The starting design was a 125-residue nanobody modelled against the HTH LytTR-type domain-containing protein from Sphingobacteriaceae. All structures and binding effects described here were predicted by computation, and none was measured in a laboratory.

Target: MKVFIHEAHYLSAITTSEIEQKLDKKLFIRIHKSHIVALDRIVKVSGGQIELDTGVILPIGNTYKRELLEAFQ

Starting design: QVQLVESGGGVVQPGRSLRLSCAASGSISSKTFMGWYRQAPGKQRELVASIFIGNGGTNYADSVKGRFTISRDNSKNTMYLQMNSLKPEDTAVYYCYAKLYIFINEDDLEAKIYWGQGTQVTVSS

Numbering runs sequentially along each chain rather than by an antibody scheme, and residues are the binder's unless assigned to the target.

CDR3 lay along a target strand, with Leu109 and Ala111 forming backbone hydrogen bonds to the target's Val45 and Val43. Tyr101, Phe103 and Leu109 gathered around the target's Phe72, while Lys99 hydrogen-bonded to the backbone of its Asp40. In CDR1, Lys31 met the target's C-terminus and Phe33 rested on its Leu39 and Asp40. From CDR2, Asn55 reached the target's Lys26. This design served as the first lead.

The first mutant carried Ala111→Thr, where alanine packed against the target's Val43 and bonded to its backbone. The binder with this edit was predicted to match the current lead. Threonine kept those contacts and added a hydrogen bond to the same backbone, while Glu110 slipped off the target's Lys44. A slightly larger, polar side chain seemed tolerable, but it was not adopted.

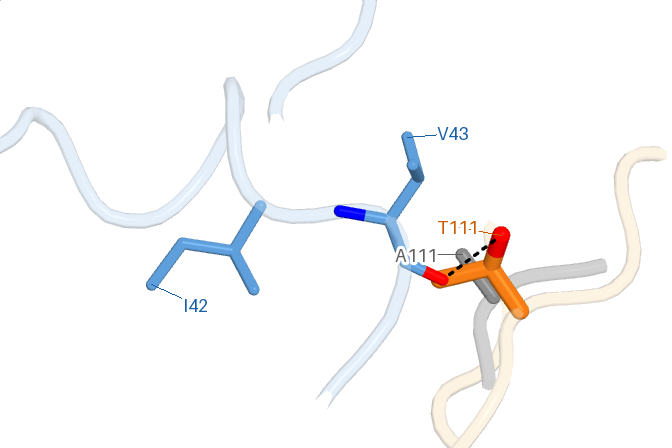
Ala111→Thr beside the target's Ile42 and Val43, with the old side chain gray, the new one orange and target residues blue. In every panel, a dashed line is a polar contact in that particular model; the text counts only contacts that most of the models share.

Asn55→Ser/Phe103→Pro replaced an asparagine hydrogen-bonded to the backbone of the target's Lys26 and a ring lying on its Phe72 and Gln73. With these edits, the binder was expected to bind less avidly. Serine still touched that lysine but lost the hydrogen bond, and proline made no stable contact. Either loss could have been responsible, and the pair was dropped.

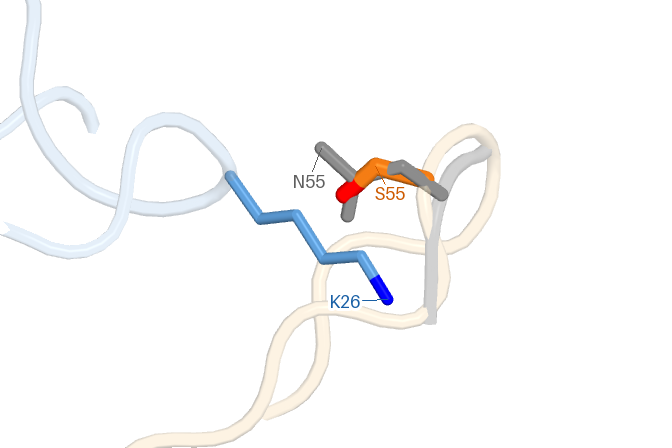
Asn55→Ser near the target's Lys26.

Thr58→Ile changed a CDR2 residue that only grazed the target's Leu27. Its computed effect on binding was positive, and this mutant became the current lead. Isoleucine also just brushed that leucine. A nonpolar side chain may suit such a neighbor, but the contacts did not explain the gain.

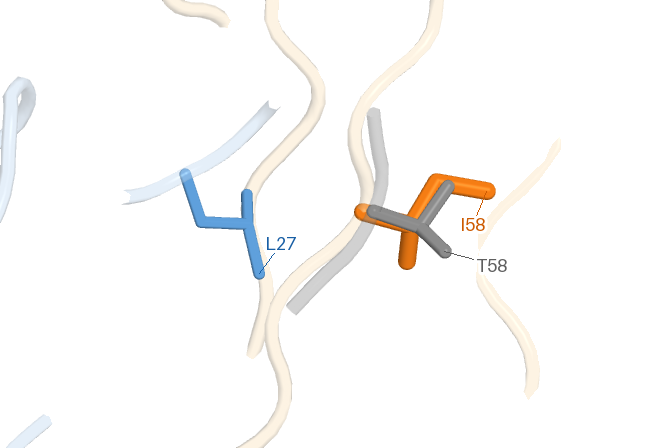
Thr58→Ile near the target's Leu27.

Ser30→Arg altered a CDR1 position with no lasting target contact. Modelling put the variant on par with the current lead. Arginine found no partner either, which probably left its charge with little to do, and serine stayed.

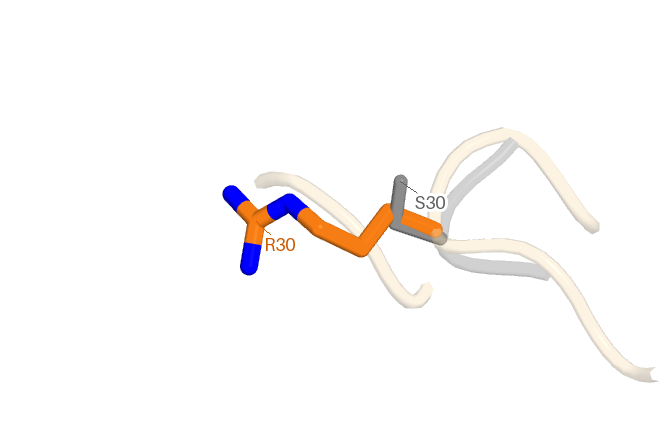
Ser30→Arg, with no target residue close enough to draw.

Next came Ser50→Asn/Tyr101→Arg. Ser50 skimmed the target's Asp40, while Tyr101 packed on the target's Ile42 and Phe72 and hydrogen-bonded to the backbone of its Leu39 and Ile42. This binder was predicted to underperform the current lead by a wide margin. Both new residues hydrogen-bonded to the target's Asp40, and arginine kept tyrosine's backbone partners, but packing on the target's Ile42 disappeared. Extra hydrogen bonds plausibly could not make up for putting a charge in a hydrophobic patch, though Asn50 may have contributed.

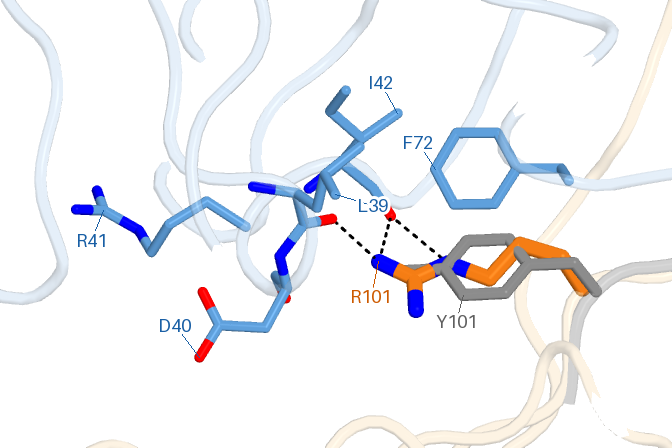
Tyr101→Arg among the target's Leu39, Asp40, Arg41, Ile42 and Phe72.

In Lys31→Arg/Leu100→Val, the original lysine lay against the target's Phe72 and Gln73 and bonded to the latter's backbone; the leucine had no regular contact. With these edits, the models suggested, the binder might well bind more avidly, and both were carried forward. Arginine retained only the target's Phe72, against which Phe52 now also packed, and valine stayed clear of the target. Closer enclosure of that target ring may have helped, but neither edit could be credited alone.

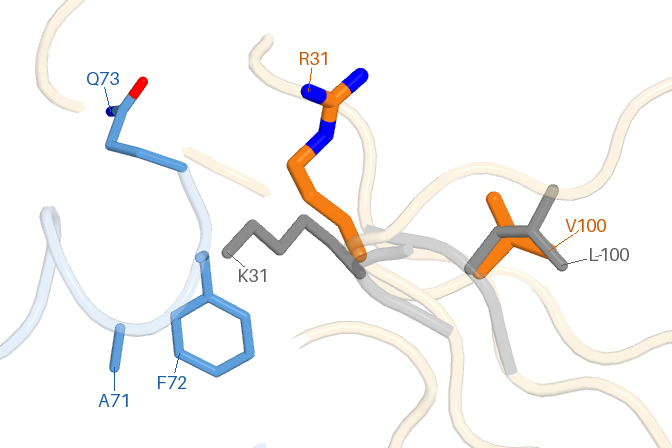
Lys31→Arg/Leu100→Val, shown with the target's Ala71, Phe72 and Gln73.

Ile58→Met/Tyr101→Gln exchanged the isoleucine at the fringe of the target's Leu27 and the tyrosine spanning its Leu39, Ile42 and Phe72. The predicted effect on binding was negative. Methionine remained peripheral. Glutamine still touched the target's Phe72 and bonded to its Ile42 backbone, but lost the Ile42 packing and the bond to its Leu39. Despite new contacts elsewhere, the missing aromatic ring was the likelier cause, and the lead stood.

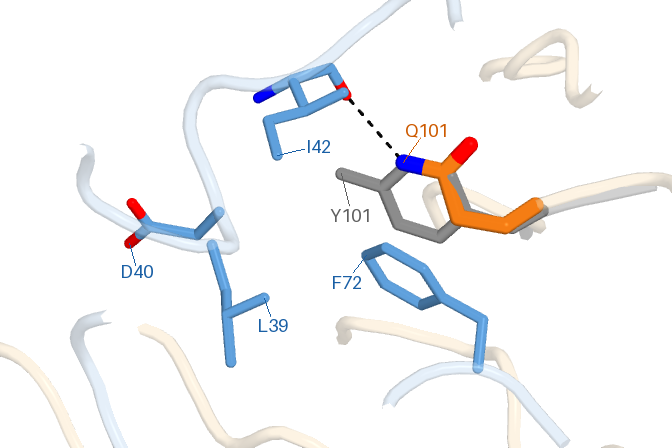
Tyr101→Gln beside the target's Leu39, Asp40, Ile42 and Phe72.

Gly57→Ile/Tyr101→Asp altered the same tyrosine along with a glycine that lightly touched the target's Lys26 and Leu27. The variant was expected to show far weaker binding than the current lead. Isoleucine packed on both target residues, but Asn55 and Phe52 lost their contacts. Aspartate kept only a contact with the target's Phe72. A short, charged side chain probably fitted this nonpolar spot badly, and replacing glycine may also have strained CDR2.

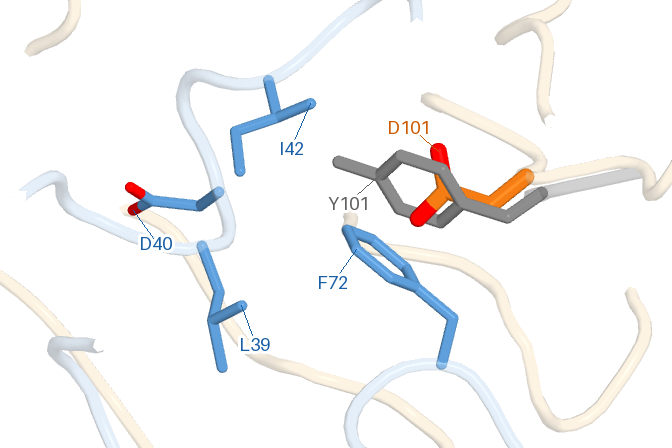
Tyr101→Asp with the target's Leu39, Asp40, Ile42 and Phe72.

Ala111→Leu enlarged the residue paired with the target's Val43. In the predictions, this binder underperformed the current lead. The pairing survived, but Glu110 lost its packing and salt bridge with the target's Lys44, while Asp107 gained both with its Lys65. Since threonine had been tolerated, leucine may have been bulky enough to shift the loop.

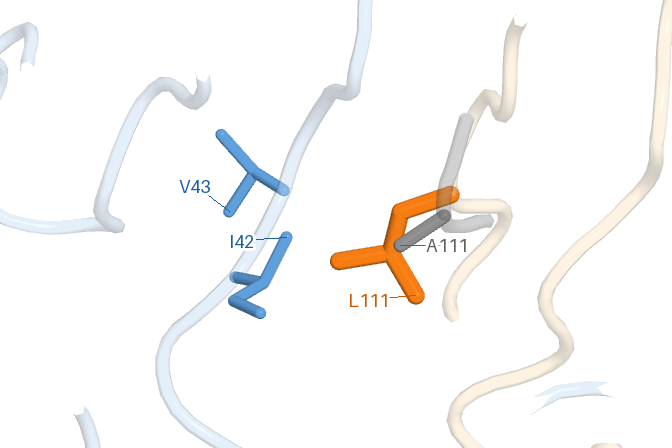
Ala111→Leu beside the target's Ile42 and Val43.

Gly56→Asp/Glu106→Asp involved residues in marginal contact with the target's Lys26 and Leu69, respectively. With these edits, the binder was expected to bind just as before. Asp56 made no persistent contact, even with that lysine nearby, and Asp106 stayed marginal. Both positions seemed too peripheral to matter, and neither edit was kept.

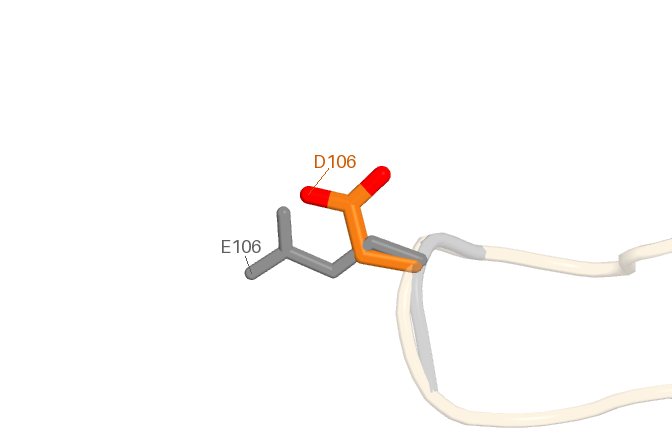
Glu106→Asp, with no target residue near enough to show.

Asp107→Tyr replaced a residue that by now only skirted the target's Val45, Lys65 and Leu69. The modelled effect on binding was neutral. Tyr107 hydrogen-bonded through its backbone to the target's Lys65, and Asp108 bonded to the backbone of its Gly47. The ring found no firm packing, which may explain why it added nothing.

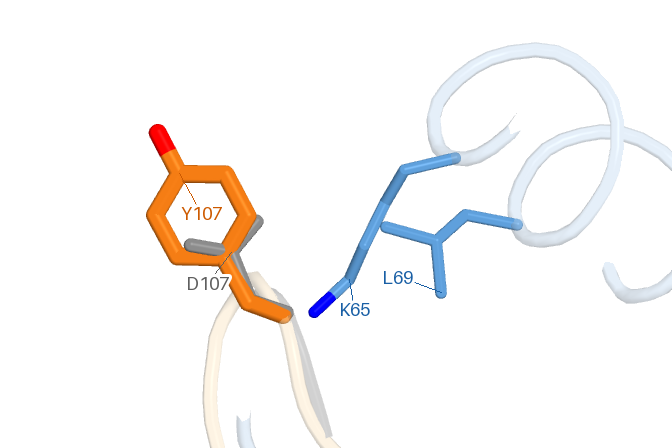
Asp107→Tyr near the target's Lys65 and Leu69.

Ser30→Arg/Asp107→Tyr combined that edit with one at a serine now just within reach of the target's Gln73. Predicted binding was on par with the current lead. Arginine hardly touched that glutamine, and tyrosine repeated its backbone bond. Two apparently neutral edits remained neutral together, and the lead was unchanged.

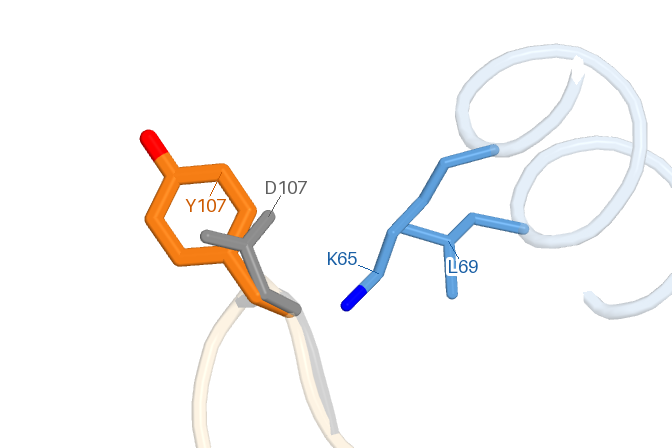
Asp107→Tyr in the double mutant, with the target's Lys65 and Leu69.

Arg31→Ile/Leu109→Phe changed two residues resting on the target's Phe72; Leu109 also packed on and paired with its Val45. The mutant was computed to match the current lead. Phenylalanine preserved leucine's contacts and extended to the target's Ile42 and Leu69, but Ile31 and Phe52 lost touch with the target. Polar contacts also shifted, with Glu110 losing its salt bridge. Gains and losses may have cancelled, and the pair was not adopted.

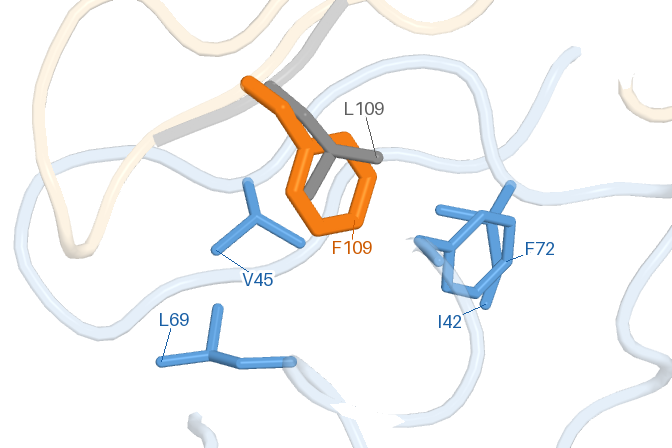
Leu109→Phe among the target's Ile42, Val45, Leu69 and Phe72.

Glu106→Asp, taken alone, shortened the side chain at the edge of the target's Leu69. The models suggested that the binder would bind much as before. Aspartate kept the same charge and faint contact, so length appeared unimportant here, and glutamate stayed.

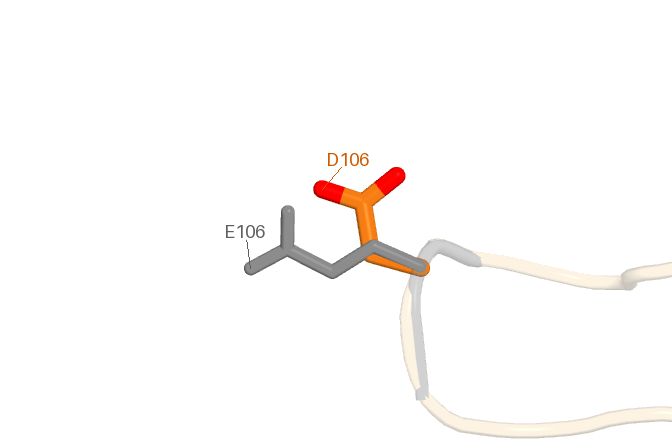
The single edit Glu106→Asp, with no target residue in drawing range.

Phe33→Tyr/Phe103→Leu altered one ring lying on the target's Leu39 and Asp40 and another on its Phe72 and Gln73. The computed effect on binding was negative. Tyrosine kept its packing and added a hydrogen bond to the backbone of the target's Asp40. Leucine, like proline earlier, held no stable contact, and Glu110 again left the target's Lys44. This pointed to a need for the ring at 103, although that position was never changed alone.

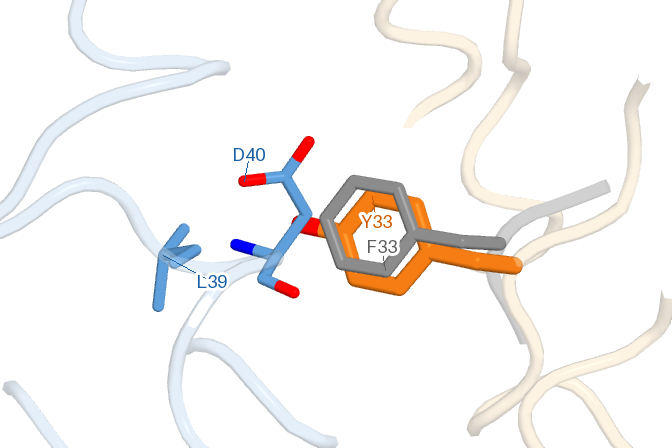
Phe33→Tyr beside the target's Leu39 and Asp40.

Ser30→Arg returned by itself, replacing the serine that brushed the target's Gln73. The variant was predicted to bind about as well as the current lead. Arginine made the same glancing contact, consistent with a position outside the working interface, and was not retained.

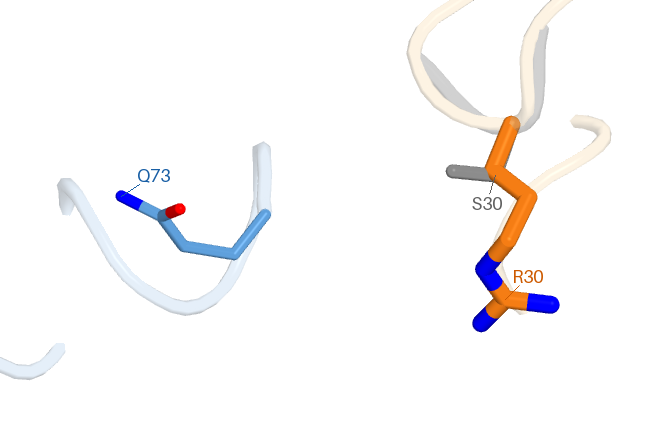
Ser30→Arg near the target's Gln73.

Phe33→Lys replaced the ring covering the target's Leu39 and Asp40. This binder was predicted to fall far short of the current lead. Lysine formed a salt bridge with that aspartate but no longer packed on the leucine. Charge pairing, which competes with water, was apparently a poor substitute for aromatic cover.

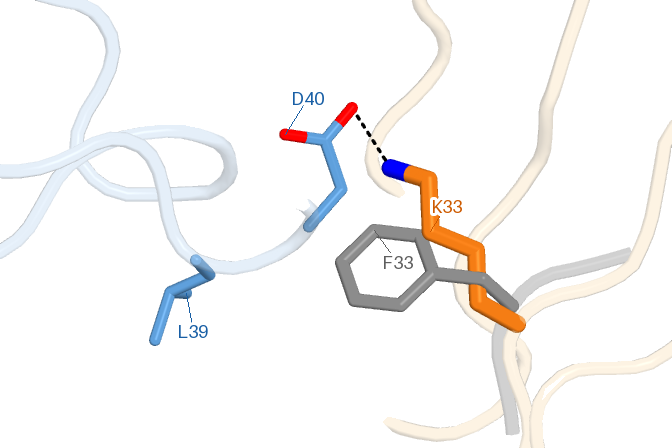
Phe33→Lys beside the target's Leu39 and Asp40.

The best design overall carried Lys31→Arg/Thr58→Ile/Leu100→Val. It was predicted to bind better than the start, with moderate confidence in the modelled interface.

Final design: QVQLVESGGGVVQPGRSLRLSCAASGSISSRTFMGWYRQAPGKQRELVASIFIGNGGINYADSVKGRFTISRDNSKNTMYLQMNSLKPEDTAVYYCYAKVYIFINEDDLEAKIYWGQGTQVTVSS

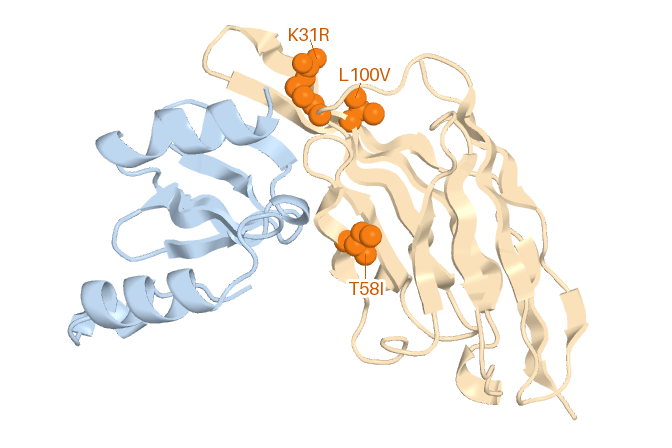
The final complex, with the target pale blue, the binder pale orange and side chains that differ from the start as orange spheres.

For this target, the predictions favored aromatic and hydrophobic cover of its Leu39, Ile42 and Phe72. That meant phenylalanine at binder position 33, tyrosine at 101 and probably phenylalanine at 103, with Arg31 and Phe52 also against the target's Phe72. They favored backbone pairing with the target's Val43 and Val45, supported by a small residue at 111 and leucine, or possibly phenylalanine, at 109. Around this core, the best design kept Asn55 on the target's Lys26, Lys99 on its Asp40 and Glu110 on its Lys44. Isoleucine was preferred to threonine at 58 for unclear reasons, while positions 30, 56, 106 and 107 were indifferent to the edits tried.

The edits to avoid, by these predictions, were a charge in place of the ring at 33, a bulky residue at 111 and, judging from double mutants, a nonaromatic residue at 101 or 103. New hydrogen bonds and salt bridges did not rescue mutants that gave up this aromatic packing.